# Side-chain replacements in a minibinder against an RNA polymerase sigma subunit

The binder covered a largely helical surface of an RNA polymerase sigma subunit from the Bacteroidota/Chlorobiota group, where aromatic and aliphatic side chains lay among lysines and arginines. None of the binders was made or assayed, so all structures and binding effects are predictions.

Target sequence: MTGNIANKNNDPELIQRFKNGDITGFNEIVRKYQQQVYWVIRKIVQDHDEADDITQEVFIKVHSALKDFREESNLFTWLYRIATNYSINHLRKARVRNTVSVELVVEPIESKDKGADEAIDDESRRRYLEEAIETLPAQQRAVFNMRYYDRLPYDEIAEILGRSTGGIKANYFHAVKKIGEYVKGKIEY

Starting binder: EDFLEFIADLIEIFIDYVRERARNSNHGHGSDHPSVLGSEAAIFFLVILFLAADRARREDDDDDDDD

Here is the predicted structure of the unmutated complex.
């Protein structure tokens, strides 16, 4: 009953208000979800300005598509699907352009020497994880983010990406394994 | 509890992989190459510990938004 103290699911009311022509329903949806959508995108796309642009594109799409949204699934899953697909499409376009902008990728990551350090501190652990995630193919990266960070059930991830649950589990396994191989290479003696 | 569910999820994923591996490697080649399972198990346990530590750190730093 106590849906987490806060009003957690007034989405049907917001959607009804928007469908009835009340723009404040949409504005409240944006306010409620804008940060979550941004971070979904930001975890896939590395650049803040690009993530901000894609977030705007997502809500433009939502504005035009919300009236046809069937409330058989929750609104956040639907938003997550749009955000993820736009991010993956963006990375595909960026891959085509990457041979042109290679030097932009060479950012001097804070390269503190870890050779003599036998223990991993929290800063290094976070950095190695972020680096490993960047090595993942786009779909594996999206699945990892959805499962590890957002704790979505595999069935929901499968619905979002339009794939089988078994395929999602396989993607997650391969992402985790690749992260483990990356981390092992960083702490290998 | 939530930490235990996370660990169980990763273990289940690895077990499913091993089962699918056993099914697909039905070639009867029984050389001394269990190294795929042994080294993958070591890597998977390493990453389980690594991710568990990262998750614990994030939950320690989780600030309260209930203003």
């Amino acid at each position: 009953m106590t849906g987490n103290i806060a009003n957690k699911n007034n989405d049907p009311e917001l959607i009804q208000r928007f469908k009835n022509g009340d723009i404040t329903g949409f504005n409240e949806i944006v306010r409620k979800y804008q940060q979550q959508v941004y971070w979904v995108i930001r975890k896939i796309v590395q650049d803040h300005d690009e993530a901000d642009d894609i977030t705007q594109e997502v809500f433009i799409k939502v504005h035009s598509a919300l009236k046809d949204f069937r409330e058989e699934s929750n609104l956040f899953t639907w938003l997550y699907r749009i955000a993820t697909n736009y991010s993956i499409n963006h990375l595909r376009k960026a891959r085509v352009r990457n041979t042109v902008s290679v030097e932009l990728v060479v950012e001097p990551i804070e390269s503190k020497d870890k050779g003599a350090d036998e223990a991993i501190d929290d800063e290094s652990r976070r950095r190695y994880l972020e680096e490993a995630i960047e090595t993942l193919p786009a779909q594996q990266r999206a699945v990892f983010n959805m499962r590890y960070y957002d704790r979505l059930p595999y069935d929901e991830i499968a619905e979002i990406l339009g794939r089988s649950t078994g395929g999602i589990k396989a993607n997650y396994f391969h992402a985790v394994k690749k992260i483990g191989e990356y981390v092992k290479g960083k702490i290998e003696y | 509890e939530d930490f235990l569910e996370f660990i169980a999820d990763l273990i289940e994923i690895f077990i499913d992989y091993v089962r699918e591996r056993a099914r697909n490697s039905n070639h009867g080649h029984g050389s001394d190459h269990p190294s795929v399972l042994g080294s993958e198990a070591a890597i998977f346990f390493l990453v389980i510990l690594f991710l568990a530590a990262d998750r614990a750190r994030r939950e320690d730093d989780d600030d309260d938004d209930d203003d």

The 67-residue binder presented two helices to this surface. Each variant was compared with the parent, the best design up to that point. All replacements were in the binder, and the residues named as its contacts belong to the target.

## L to F at position 46, R to K at position 57

In the second helix, L46 lay against target K184, while R57 touched D122 close to the like-charged R126. Computed binding went up, and this variant became the parent. F46 reached V183 and I187 as well as K184, and K57 formed a salt bridge with D122. Broader nonpolar contact and better charge pairing may both have helped.

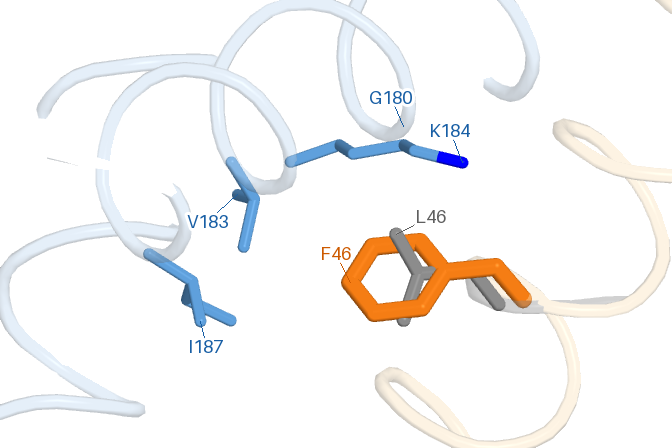
L to F at position 46 beside V183, K184 and I187, with the old side chain gray, the new one orange and target residues blue. Dashes in these pictures mark polar contacts in a single prediction; only those that persist from model to model count as bonds in the text.

## I to T at position 11, A to L at position 22

Neither first-helix residue had a lasting contact with the target. Predicted binding was essentially unchanged, and the parent was kept. T11 and L22 also made no stable contacts, probably explaining the indifference.

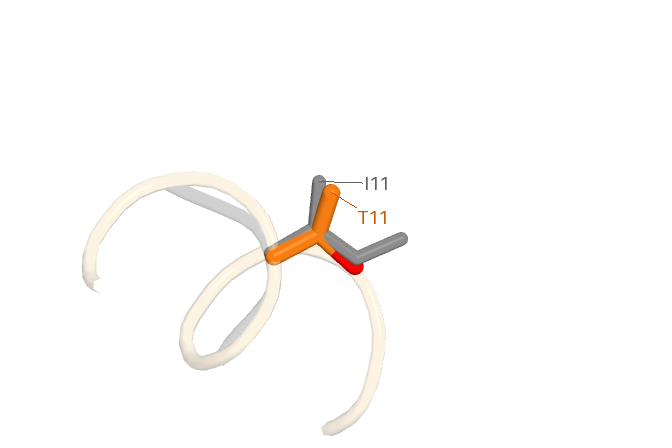
I to T at position 11, with no target residue near enough to draw.

## F to Y at position 44, L to F at position 51, R to P at position 55

F44 rested on target F173 and V176, and L51 on L129, F144 and Y148. R55 hydrogen-bonded to the Y148 backbone. The modelled interaction got much weaker, and the binder could not be placed reliably. Crowding by the larger side chains or distortion of the helix by proline could have been responsible.

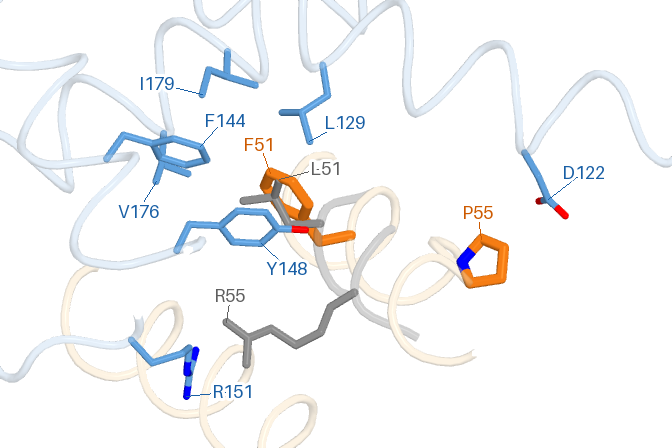
L to F at position 51 and R to P at position 55, near target L129, F144, Y148 and R151.

## F to L at position 6, I to T at position 11, L to P at position 49

F6 touched target Y148, whereas I11 and L49 had no regular partners. Predicted binding was improved, and all three replacements were carried forward. The binder settled differently: L6 retained Y148, T11 met I44 and hydrogen-bonded to Y80, and P49 only grazed the target. Threonine had brought no gain in its earlier pairing, so its new contacts may have depended on this repositioning.

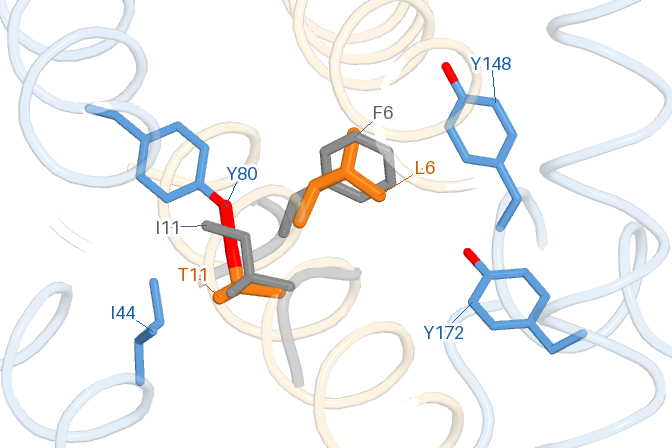
F to L at position 6 and I to T at position 11, overlaid near target I44, Y80 and Y148.

## I to L at position 15, R to Y at position 55

I15 contacted target I44, and R55 lay along Y148 and R151. The variant was far inferior by the score. L15 lost its contact, and Y55 held Y148 but not R151. As the binder moved, its D2 also lost a salt bridge to R151, suggesting that arginine had supported this region despite the neighboring positive charge.

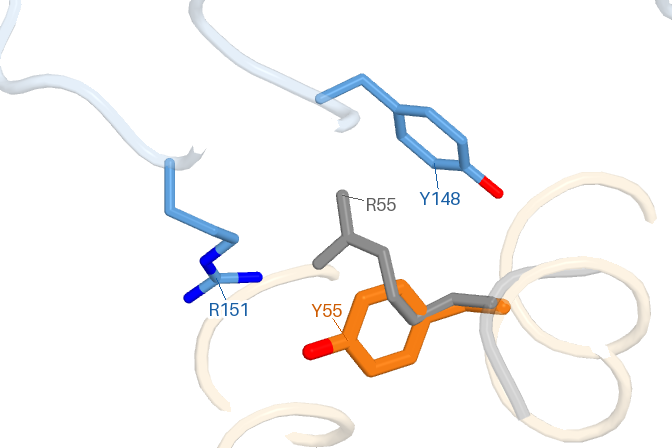
R to Y at position 55, overlaid beside target Y148 and R151.

## D to E at position 2, F to Y at position 44, F to L at position 45

D2 paired with target R151, F44 sat against F173 and V176, and F45 touched T84, N85 and I109. Computed binding went down sharply. In a rearranged complex, E2 kept the salt bridge, Y44 added a hydrogen bond to the F173 backbone, and L45 moved to K43. These contacts did not readily explain the loss.

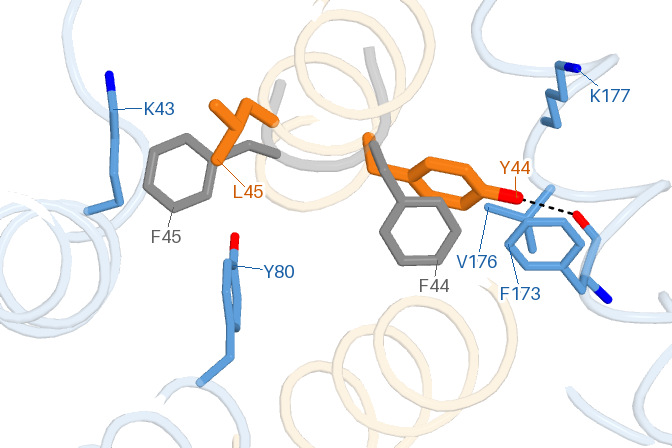
F to Y at position 44 and F to L at position 45, overlaid near target K43, Y80, F173 and V176.

## L to K at position 6, I to A at position 15, R to H at position 55

L6 and R55 both leaned on target Y148, and I15 on I44. Predicted binding was greatly reduced, with no dependable binding geometry. Putting a charge at a nonpolar contact while shortening two other interface side chains may have removed too much support.

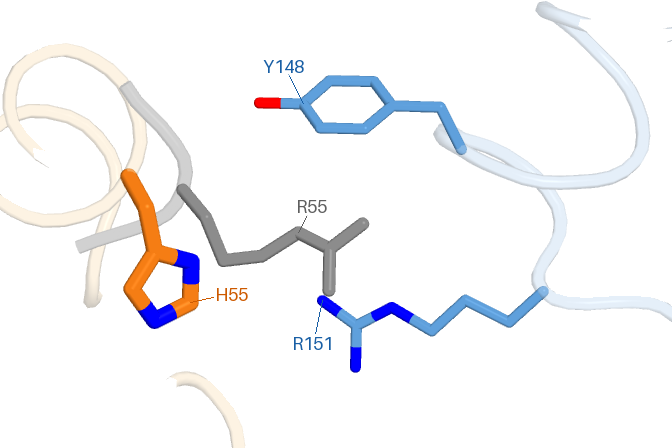
R to H at position 55, superimposed on the parent beside target Y148 and R151.

## F to G at position 3, L to H at position 6, D to G at position 62

L6 contacted target Y148, while F3 and D62 merely brushed N74 and M1, respectively. A much weaker modelled interaction resulted. H6 still met Y148 in the displaced binder, but neither glycine had a stable partner. Histidine's polarity may have suited the site poorly, and glycines tend to destabilize helices.

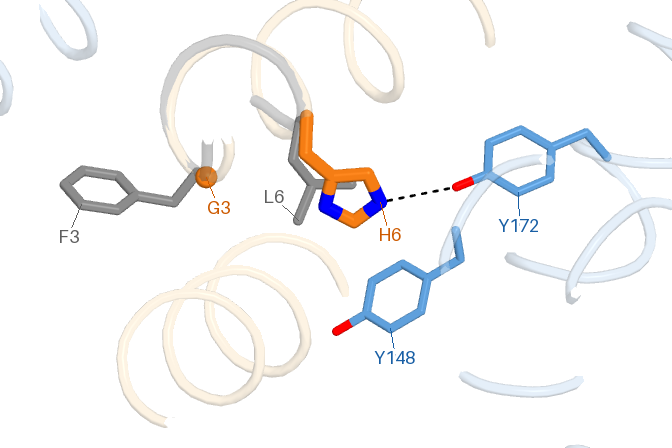
L to H at position 6 and F to G at position 3, overlaid near target Y148 and Y172.

## G to L at position 30, R to Y at position 55

G30 lay in the connecting loop without a partner, and R55 engaged target Y148 and R151. Computed binding fell steeply. L30 found no contact, while Y55 touched Y148 without the hydrogen bond. The binder moved and its D2 again parted from R151, making tyrosine the likely common cause, although it was never examined alone.

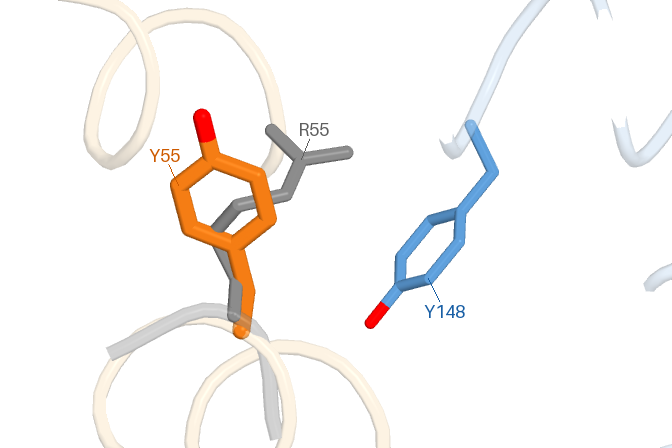
R to Y at position 55, overlaid beside target Y148.

## L to G at position 4, K to W at position 57

L4 rested against target F76, and K57 formed its salt bridge with D122. Predicted binding was reduced. With the binder repositioned, G4 scarcely reached N85, while W57 touched R95, D122 and R126 and hydrogen-bonded to D122. The wider contact apparently did not make up for losing a charge pair and a leucine.

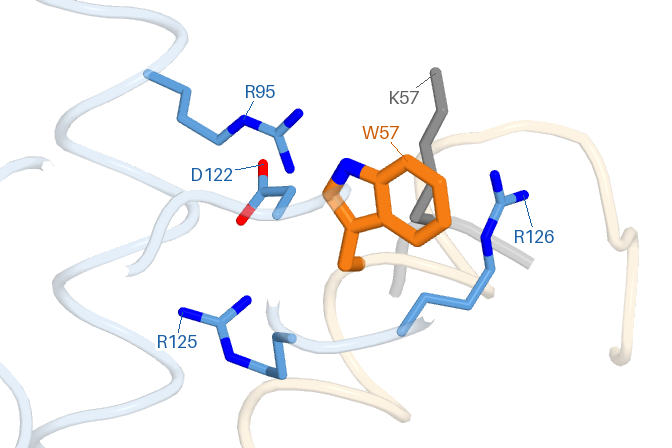
K to W at position 57, among target R95, D122, R125 and R126.

## I to M at position 13, E to Q at position 40, K to W at position 57

I13 nestled among target Y154, K169, Y172 and F173. E40 and K57 paired with K177 and D122, respectively. By the score this variant was markedly inferior, and its placement was uncertain. It removed the charges behind two salt bridges and put a more flexible residue in an aromatic pocket, any of which could have mattered.

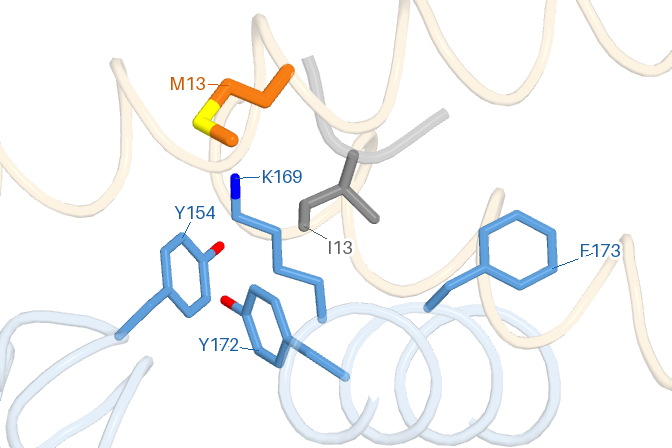
I to M at position 13, superimposed on the parent among target Y154, K169, Y172 and F173.

## L to A at position 4, D to E at position 16, R to F at position 58

L4 touched target F76, D16 lightly approached K169, and R58 lay against Y149. The modelled interaction got far weaker. E16 gained a salt bridge to K169, but A4 had no partner and F58 only skimmed R126. The binder also moved, breaking the hydrogen bond from its D54 to Y148. These losses probably outweighed the new charge pair.

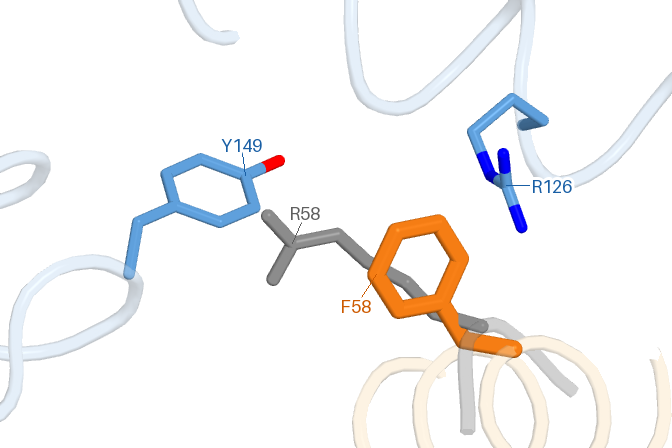
R to F at position 58, near target R126 and Y149.

## Y to L at position 17, D to F at position 62

Y17 lay against target F173, and D62 made slight contact with M1. There was a large drop in computed binding. L17 still reached F173, F62 had no lasting partner, and the binder changed position. An aromatic ring may suit F173 better, but the contacts offered little explanation for so large an effect.

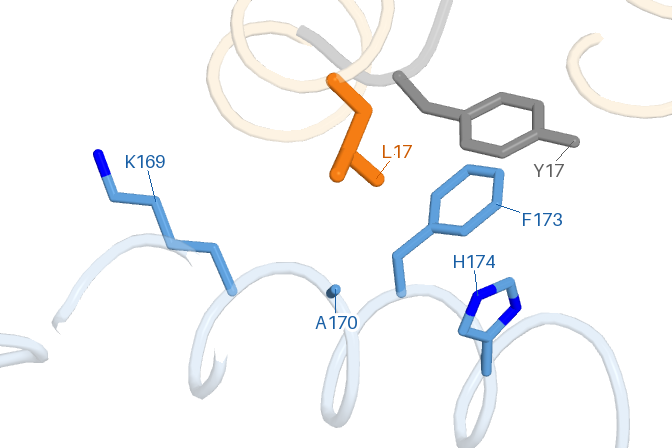
Y to L at position 17, near target K169, F173 and H174.

## I to L at position 7, E to A at position 40, K to D at position 57

I7 contacted target Y80, while E40 and K57 made salt bridges with K177 and D122. The variant was inferior by the score. The binder moved, L7 lost its contact, and A40 hardly reached K177. D57 paired with R126 but sat near the like-charged D122, so charge reversal probably traded attraction against repulsion.

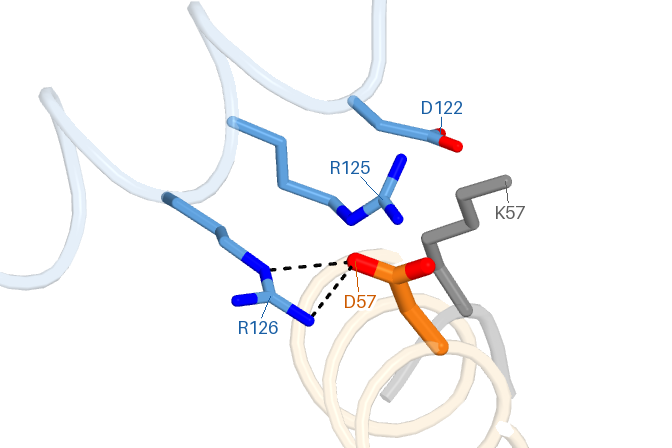
K to D at position 57, near target D122, R125 and R126.

## L to E at position 51, D to L at position 54

L51 occupied the patch formed by target L129, F144 and Y148, and D54 touched L129 and hydrogen-bonded to Y148. Predicted binding was severely reduced, and no trustworthy complex emerged. The exchange probably buried a carboxylate among nonpolar groups while removing a hydrogen-bond acceptor next door.

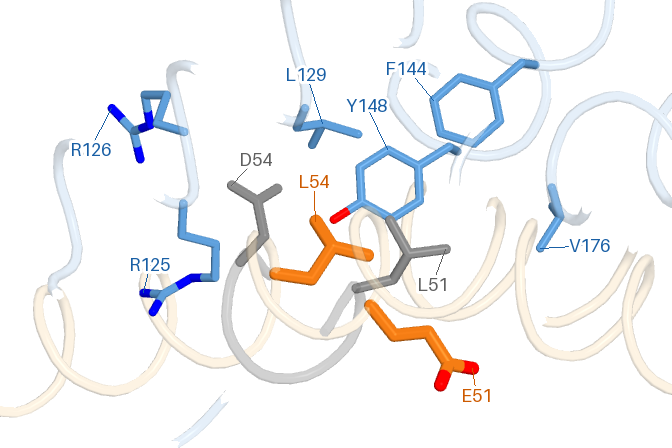
L to E at position 51 and D to L at position 54, superimposed on the parent near target L129, F144 and Y148.

## L to I at position 37, F to Y at position 44, D to G at position 54

L37 grazed target V105, F44 contacted F173 and V176, and D54 engaged L129 and Y148. Computed binding went down heavily. I37 reached F76 and Y44 kept both partners, but G54 lost the hydrogen bond. In the altered geometry, binder F50 left L129 and K57 left D122, suggesting that aspartate had helped seat this stretch of helix.

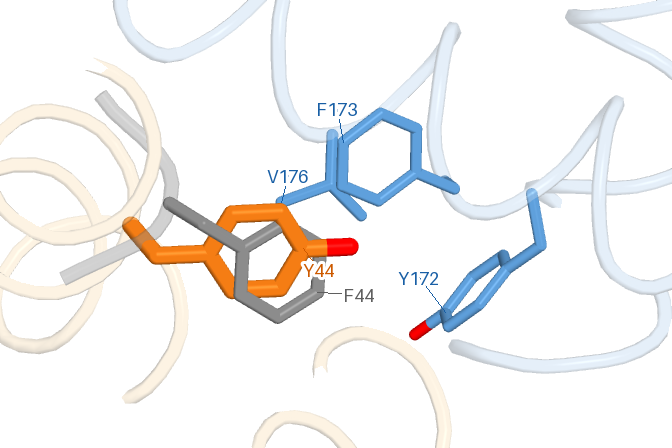
F to Y at position 44, overlaid near target Y172, F173 and V176.

## V to Q at position 36, F to A at position 45, D to A at position 64

F45 touched target T84, N85 and I109, while V36 and D64 had no consistent contacts. The modelled interaction got stronger, and this variant became the parent. Q36 and A64 remained unpartnered, and A45 only brushed K43 and Y80. However, the binder resettled, bringing its L4, I7 and T11 against target L91, I88 and T84, respectively. Removing the bulky ring may have made room for the first helix, though no variant isolated that effect.

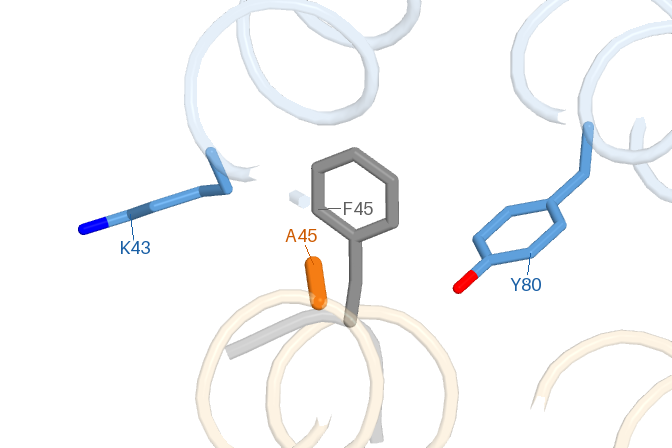
F to A at position 45, overlaid near target K43 and Y80.

## I to L at position 15, G to R at position 38

I15 now lay against target T77 and R81, and G38 had no partner. Computed binding stayed about level, so the parent was retained. Neither new residue made a lasting contact, and a change in placement cost binder F14 its contact with Y80 and Y17 its hydrogen bond to H174. Those contacts may have contributed little.

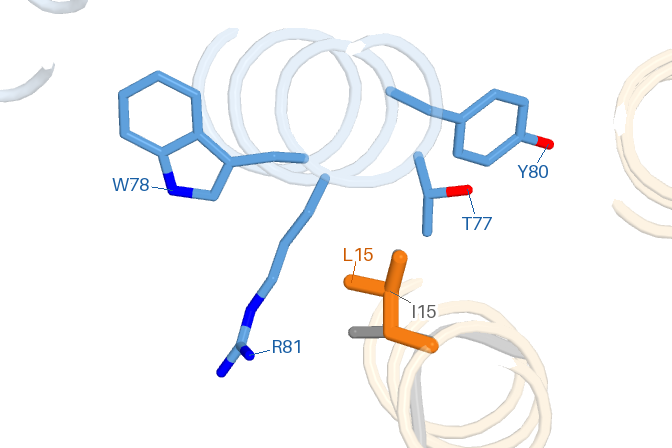
I to L at position 15, near target T77, W78, Y80 and R81.

## The final design and the target's preferences

The best design combined L6, T11, Q36, A45, F46, P49, K57 and A64. Its interface was modelled with confidence, and its predicted binding was greatly improved over the start.

Final binder: EDFLELIADLTEIFIDYVRERARNSNHGHGSDHPSQLGSEAAIFAFVIPFLAADRAKREDDDDADDD

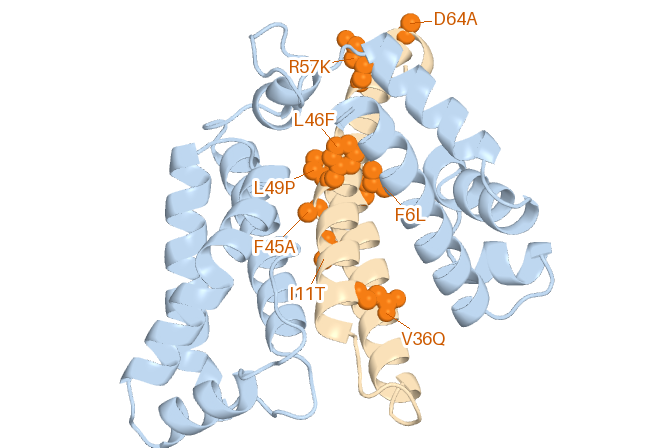
The final complex, with the target pale blue, the binder pale orange and side chains differing from the start as orange spheres.

The predictions favored nonpolar side chains along both helices. Binder L6 and L51 met target Y148, while L10, I13 and F44 covered the region around Y172, F173 and V176. Binder F46 and F50 reached V183 and I187, and L4 and I7 extended the interface to L91 and I88. Around these, binder D2, D9, E40 and K57 paired with target R151, R147, K177 and D122, respectively, and binder D54 and R55 hydrogen-bonded to Y148.

Because replacements came in groups, single-position preferences remained inferences. The predictions favored a large nonpolar residue at binder position 46, lysine at 57 and a small residue at 45. They disfavored variants carrying polar or charged residues at 6 or 51, tyrosine at 44, glycine in place of helical residues, or any of the replacements tried for D54 and R55.